Biochemist: The target is an endonuclease domain-containing protein from Candidatus Binatus sp.: MPSSESSHETARKLRRQQTAAEQILWRHLRGRRICNAKFRRQFPIGPYFTDFCSIERRVIVELDGSQHADHSGDDEVRTSYLISRGYLVLRFWNDQVLKSADAVLAGIEKVLSLDSSES

The starting nanobody, numbered sequentially like the target, is: QVQLQESGGGLVQAGESLRLSCAASGGFSSFKQTGWFRQAPGKEREFVASIASFRNINYAMDFVKGRFTISRDNSKNTLYLQMNSLKPEDTAVYYCAAHKSRTLMFNDRQYDYWGQGTQVTVSS

Backbone model:
């Protein structure tokens, strides 16, 4: 019984169970669709995995669940680390993406446009 | 101890403009992000606009498709929300809010400082 084939099926199931908010956002970020910025999903930086990361633009986009209100201590350590590595971190609720995807994407675009124009 | 106080709300007709102000008793220099939220009757509080600073660049963003412009006058320690082309659905209590974290936050749970709110009513 190949355990590697079972692991691949589990990974595919988990990817299919990605949140609707992640799927909406990725559809618009992939393929350099916004400001020609390359984003990667679930990208590791140090000990942390980021939801969406543009390495060359030093921008991270994070999606939060609405029920994680009291995990701020760990979030501050993680955020400080990512900032120390030169990243700007944008955080949205999942339901902001679901309800107002165009506004979320416009905010990301604005950050990328202003950062590009500074250089 | 910083206190935020909104002003400039009122009753206006659809299509008109209104400018909200928010004064901070200790100034805004200690905050990394300042902005505006609103809450209509029977609805959840929602993000309207914010200014944040990162790498000496100010990022002003809004969720009302550019109809509202946020600005800050550091000489007066005042945050403004210029509200243009007002619609009845903009009727709400508007809150000034701020936080010290360097993350750009668009949810209301992570803002630490809040004003008491100012009512904006837009009649048809």
């Amino acid at each position: 019984m190949p355990s590697s084939e079972s692991s691949h099926e589990t990974a595919r199931k988990l990817r299919r169970q990605q949140t609707a908010a992640e799927q909406i956002l990725w559809r618009h970020l992939r393929g350099r669709r916004i400001c020609n910025a390359k984003f990667r999903r679930q990208f590791p930086i140090g000990p942390y995995f980021t939801d969406f990361c543009s390495i060359e633009r030093r921008v991270i986009v994070e999606l939060d669940g609405s029920q994680h209100a009291d995990h701020s201590g760990d979030d501050e350590v993680r955020t400080s680390y990512l900032i120390s590595r030169g990243y700007l971190v944008l955080r949205f609720w999942n339901d902001q993406v679901l309800k107002s995807a165009d506004a979320v994407l416009a905010g990301i675009e604005k950050v990328l446009s202003l950062d590009s124009s500074e250089s | 101890q910083v206190q935020l106080q909104e002003s400039g709300g009122g009753l206006v007709q659809a299509g008109e403009s209104l400018r909200l102000s928010c004064a901070a008793s200790g100034g805004f220099s200690s905050f990394k992000q300042t902005g505006w939220f609103r809450q209509a009757p029977g609805k959840e509080r929602e993000f309207v606009a914010s200014i944040a600073s990162f790498r000496n660049i100010n990022y002003a963003m809004d969720f009302v498709k550019g109809r509202f412009t946020i600005s800050r006058d550091n000489s007066k320690n005042t945050l403004y929300l210029q509200m243009n082309s007002l619609k009845p659905e903009d009727t709400a209590v508007y809150y000034c809010a701020a936080h010290k974290s360097r993350t750009l936050m668009f949810n209301d749970r992570q803002y630490d400082y809040w004003g008491q709110g100012t009512q904006v009513t837009v009649s048809s």

All structures and binding changes here are computed predictions, not laboratory measurements.

What do L104A and F106N do in CDR3?

Structural biologist: The binder's Leu104 lies against the target's Leu88 and Leu90, and its backbone pairs with Val89 and Arg91. Phe106 touches target Phe92 and makes backbone hydrogen bonds to Arg91 and Gln96. The pair is predicted to be very harmful, leaving no reliable pose. Lost hydrophobic bulk is a plausible cause, though neither mutation can be singled out.

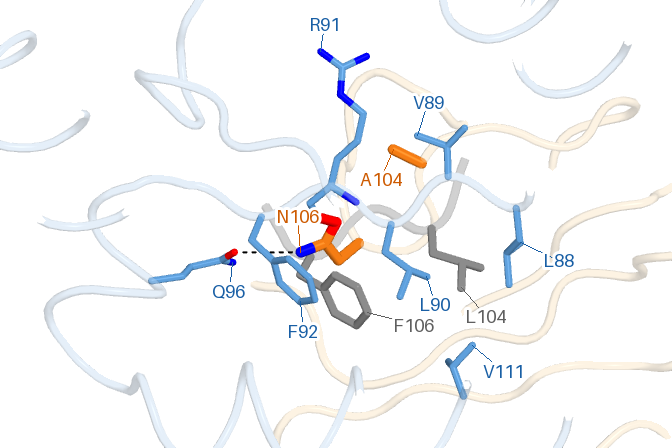
L104A and F106N by target Leu88, Leu90 and Phe92, with old side chains gray, new ones orange and the target blue. Each close-up shows one of several predicted models, with close polar atoms joined by dashes; a bond that most other predictions lack is treated as absent in the text.

Biochemist: What about I57M in CDR2?

Structural biologist: Ile57 rests against the target's Glu118. The mutation is predicted to be harmless, with no real gain, so the parent stays. Methionine touches target Leu114 instead, apparently trading one modest contact for another.

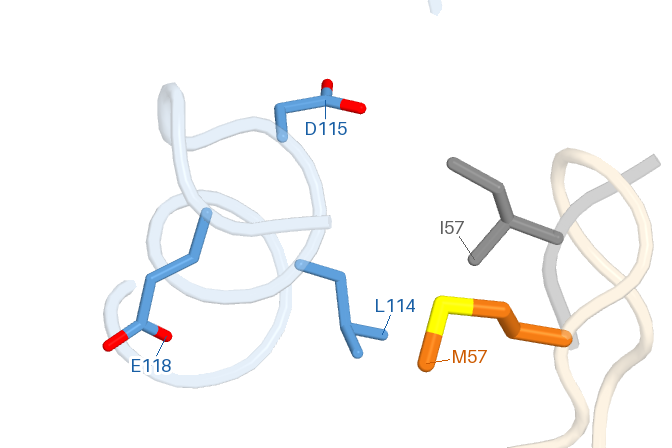
I57M with target Leu114 and Glu118.

Biochemist: And Y59F, also in CDR2?

Structural biologist: Tyr59 contacts the target's Leu88, Val111 and Leu114. The modelled interface improves, and this design becomes the parent. Phenylalanine keeps Val111 and Leu114, a greasy patch that may suit a ring without a hydroxyl.

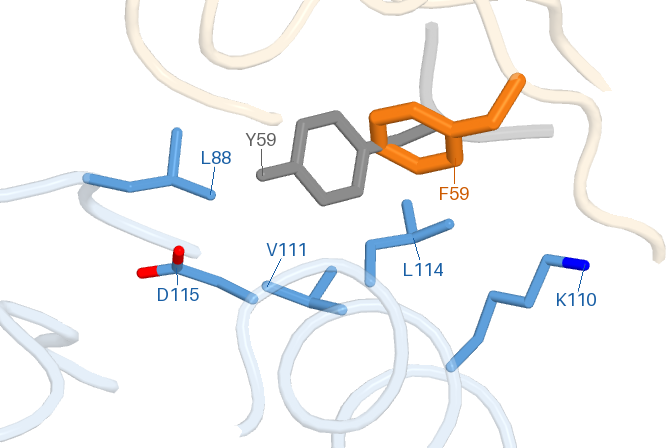
Y59F with target Leu88, Val111 and Leu114.

Biochemist: How does Q110D fare in CDR3?

Structural biologist: In the parent, Gln110 touches the target's His71 and hydrogen-bonds to Asp75. Predicted affinity is much higher, so the mutation is carried forward. The binder repositions, and aspartate forms a salt bridge with target Arg91 and a hydrogen bond with Trp93. Both donate hydrogen bonds, which likely suits a carboxylate. The shift also separates binder Glu44 from the like-charged target Asp95.

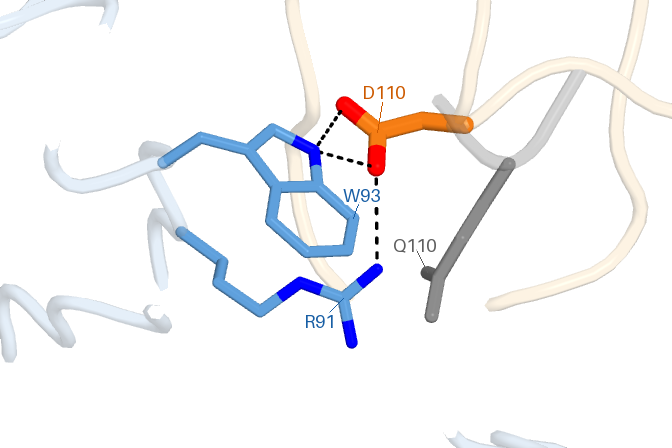
Q110D with target Arg91 and Trp93, the old binder overlaid on the new pose.

Biochemist: Suppose F59Y is combined with M105Y in CDR3.

Structural biologist: Phe59 now touches the target's Lys110 and Val111, while Met105 lies on its Arg91. This is a predicted loss, and neither mutation is kept. In a shifted pose, Tyr59 hydrogen-bonds to target Asp115, and Tyr105 contacts His71 and Arg91. Restoring the hydroxyl at 59 may be the cost, but the pair cannot establish that.

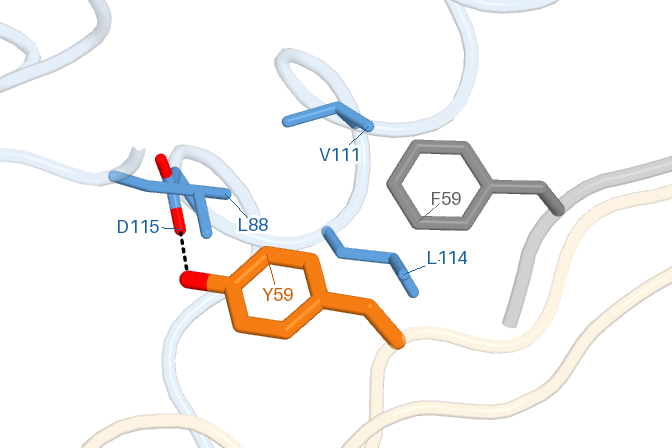
F59Y with target Val111, Leu114 and Asp115, the old binder overlaid on the new pose.

Biochemist: What happens with R109K in CDR3?

Structural biologist: Arg109 leans on the target's Trp93 and forms a salt bridge with Asp95. The modelled interface deteriorates sharply. Lysine retains both interactions, so the contacts don't explain it. Arginine's flat guanidinium group may simply fit better beside the indole ring.

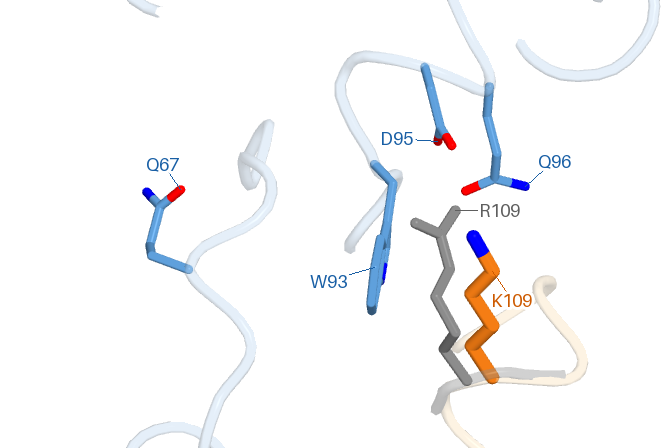
R109K with target Trp93 and Asp95.

Biochemist: And N58D in CDR2?

Structural biologist: Asn58 only grazes the target's Lys110. The mutation brings a large predicted loss. Aspartate finds no stable partner, and the pose moves, taking binder Arg55 off target Leu88. Why so marginal a position matters is unclear.

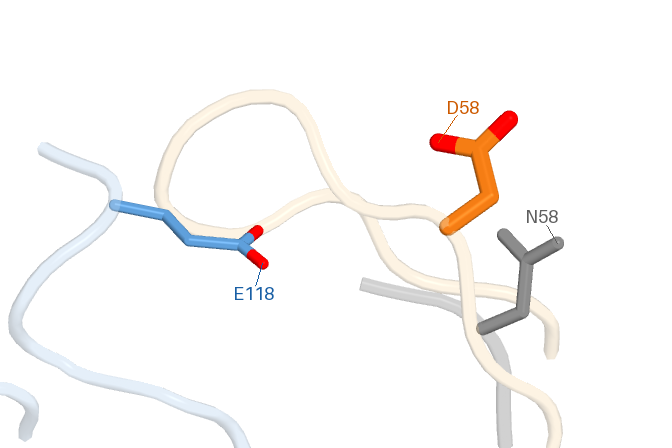
N58D with target Glu118.

Biochemist: What does L104A do alone?

Structural biologist: Leu104 still contacts the target's Leu88 and Leu90, with backbone bonds to Val89 and Arg91. Predicted affinity is far lower. The binder shifts, and alanine loses Leu88 and the backbone bond to Arg91. Leucine's bulk probably helps hold CDR3 against this target strand.

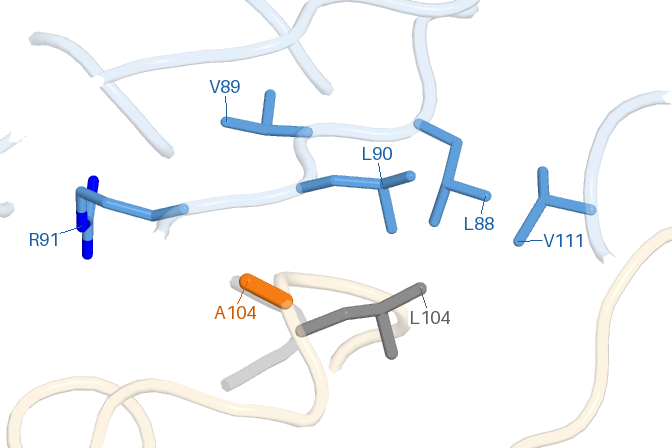
L104A with target Leu88, Val89, Leu90 and Arg91.

Biochemist: How about N107I in CDR3?

Structural biologist: Asn107 sits against the target's Trp93 and Gln96. The change is predicted to be strongly harmful. Isoleucine contacts target Arg91, Phe92 and Trp93 in an altered pose, but leaves Gln96. A small polar amide may suit that neighbor better than a branched hydrocarbon.

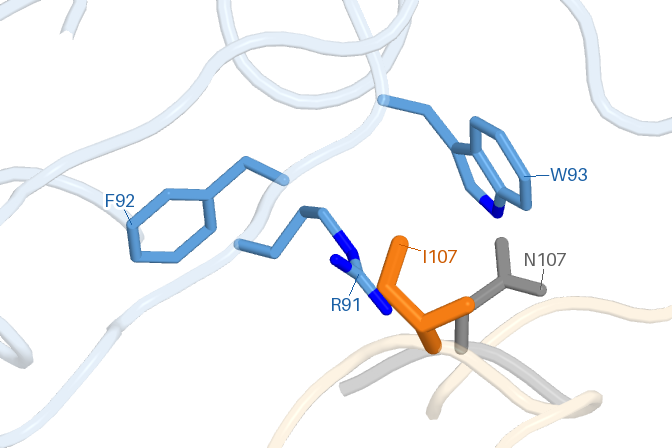
N107I with target Arg91, Phe92 and Trp93, the old binder overlaid on the new pose.

Biochemist: And R55G in CDR2?

Structural biologist: Arg55 lies across the target's Leu88. There is a heavy predicted loss, and no dependable pose emerges. Glycine removes the side chain and may also loosen the loop.

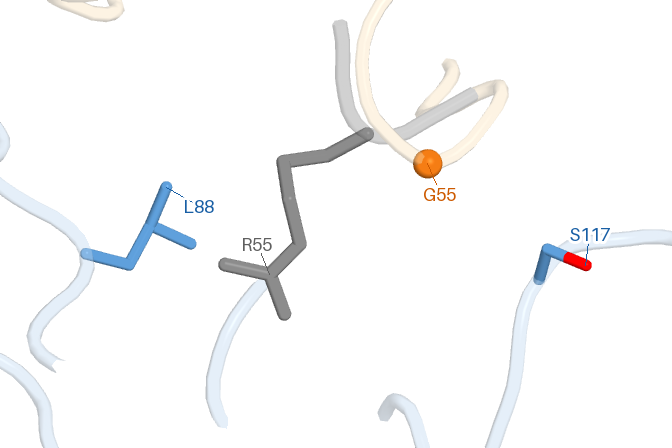
R55G with target Leu88 and Ser117, the variant overlaid on the earlier design's pose.

Biochemist: What comes of F106I?

Structural biologist: The binder's Phe106 nestles against the target's Leu90 and Phe92. The modelled interface deteriorates badly, with no trustworthy placement for the binder. Isoleucine is hydrophobic too, so the ring's size and flat shape probably matter.

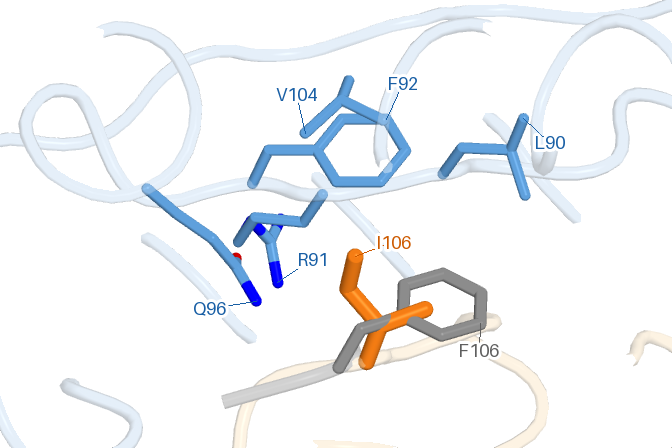
F106I with target Leu90 and Phe92.

Biochemist: What about R102D in CDR3?

Structural biologist: Arg102 hydrogen-bonds to Ser80 and touches Ile83 on a target helix. Predicted affinity is much lower. Aspartate keeps Ile83 but loses Ser80, and the pose changes. The position may need arginine's long reach and hydrogen-bond donors.

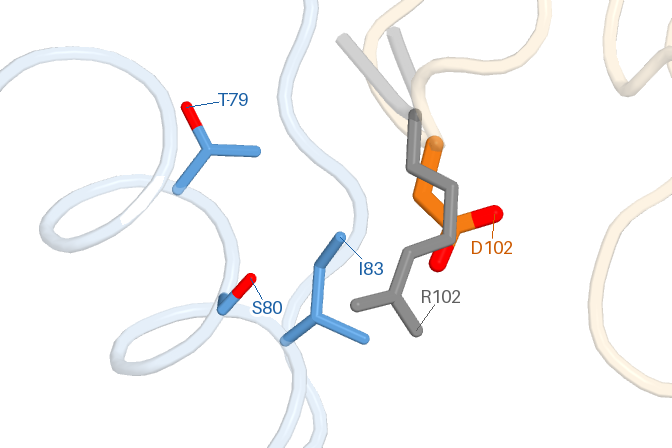
R102D with target Ser80 and Ile83.

Biochemist: And N58E together with F106S?

Structural biologist: Asn58 brushes the target's Lys110, and Phe106 contacts its Leu90 and Phe92. Together they are predicted to be severely harmful, and the binder's position becomes uncertain. Other substitutions at each site fared poorly alone, so either mutation could be responsible.

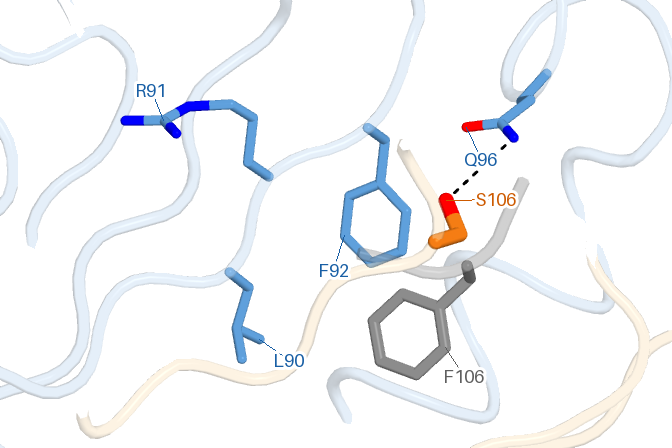
F106S with target Leu90 and Phe92.

Biochemist: How do T103V and M105Y fare in CDR3?

Structural biologist: Thr103 hydrogen-bonds to the target's Thr79 and touches Val89 and Arg91, and Met105 also touches Arg91. The result is a predicted gain, and both mutations enter the parent. Valine gives up Thr79 but keeps the other contacts, while tyrosine adds a hydrogen bond to Arg91. A nonpolar group beside Val89 and a ring against Arg91 could each help, but neither is isolated, and M105Y also appeared in a poorer design.

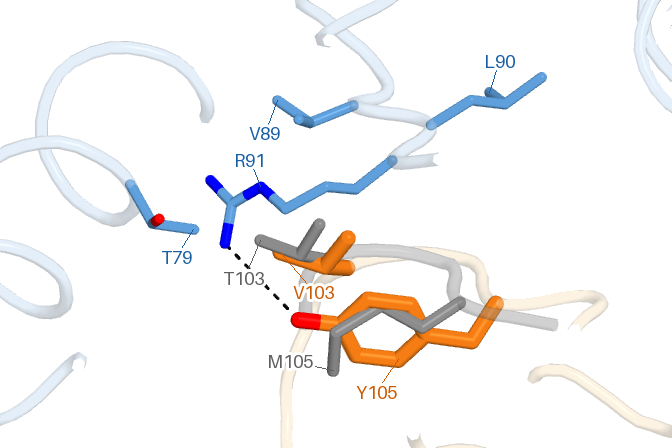
T103V and M105Y with target Thr79, Val89 and Arg91.

Biochemist: What does N107E do to this parent?

Structural biologist: Asn107 contacts the target's Trp93 and now hydrogen-bonds to Gln96. The modelled interface deteriorates greatly. In a displaced pose, glutamate loses that bond and the Trp93 contact, and approaches target Asp95. Repulsion likely contributes, though isoleucine's result suggests the amide itself matters.

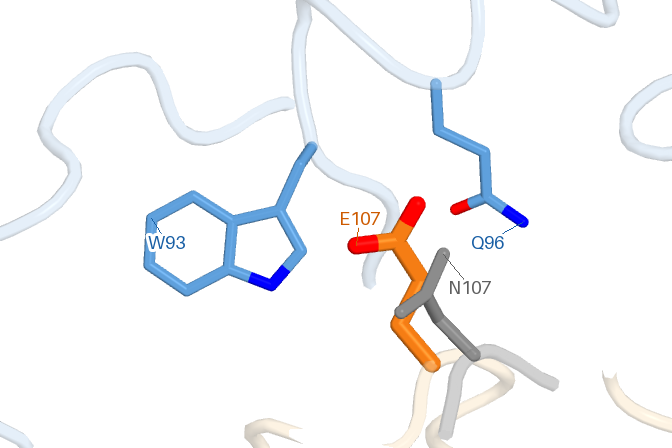
N107E with target Trp93 and Gln96.

Biochemist: And F106L with R109H?

Structural biologist: Phe106 now contacts the target's Leu90, Phe92, Gly107 and Val111. Arg109 touches its His68 and Trp93 and pairs with Asp95. The predicted loss is large, with no convincing pose. Leucine lacks the ring, and histidine is shorter and mostly uncharged, so either could contribute.

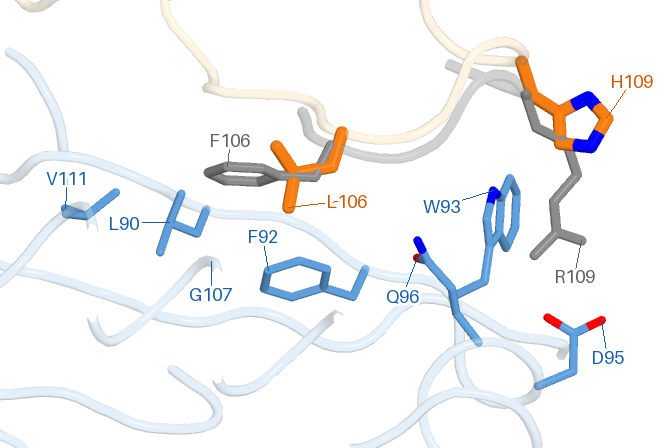
F106L and R109H with target Leu90, Phe92, Trp93 and Asp95.

Biochemist: What about R102Y?

Structural biologist: Arg102 still bonds to the target's Ser80 and rests on Ile83. Predicted affinity is substantially lower. As with aspartate, Ile83 stays in contact, the Ser80 bond disappears and the binder shifts. Touching Ile83 alone appears insufficient.

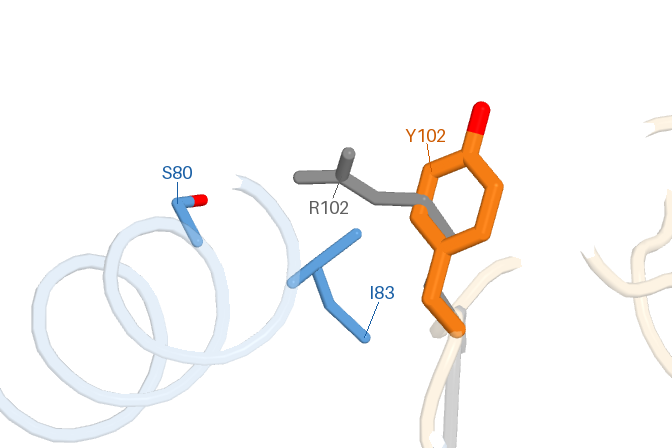
R102Y with target Ser80 and Ile83.

Biochemist: Which design is best overall, and what does this target want?

Structural biologist: The best carries Y59F, T103V, M105Y and Q110D, and its confidently modelled interface is greatly improved over the start: QVQLQESGGGLVQAGESLRLSCAASGGFSSFKQTGWFRQAPGKEREFVASIASFRNINFAMDFVKGRFTISRDNSKNTLYLQMNSLKPEDTAVYYCAAHKSRVLYFNDRDYDYWGQGTQVTVSS

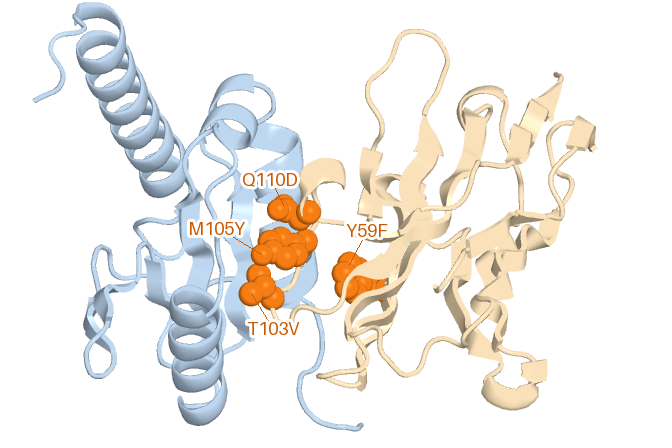
The final complex, with the target pale blue, the binder pale orange and side chains that differ from the start as orange spheres.

Structural biologist: The predictions favor a CDR3 laid along the target strand from Leu88 to Trp93. Binder Leu104 supplies backbone pairing and hydrophobic bulk, and Phe106 sets an aromatic ring against target Leu90 and Phe92. Val103 and Tyr105 are favored as a pair beside target Val89 and Arg91.

Around this core, the preferred binder residues are polar: arginine at 102 for the target's Ser80, asparagine at 107 for its Gln96, arginine at 109 for its Trp93 and Asp95, and aspartate at 110 for its Trp93. In CDR2, Arg55 covers target Leu88, Phe59 meets target Lys110 and Leu114, and position 57 tolerated methionine.

The predictions argue against shrinking binder residues 55 or 104, removing the ring at 106, or placing acids at 58, 102 or 107. Even swaps that preserve charge or hydrophobicity, such as R109K and F106I, carry large predicted losses.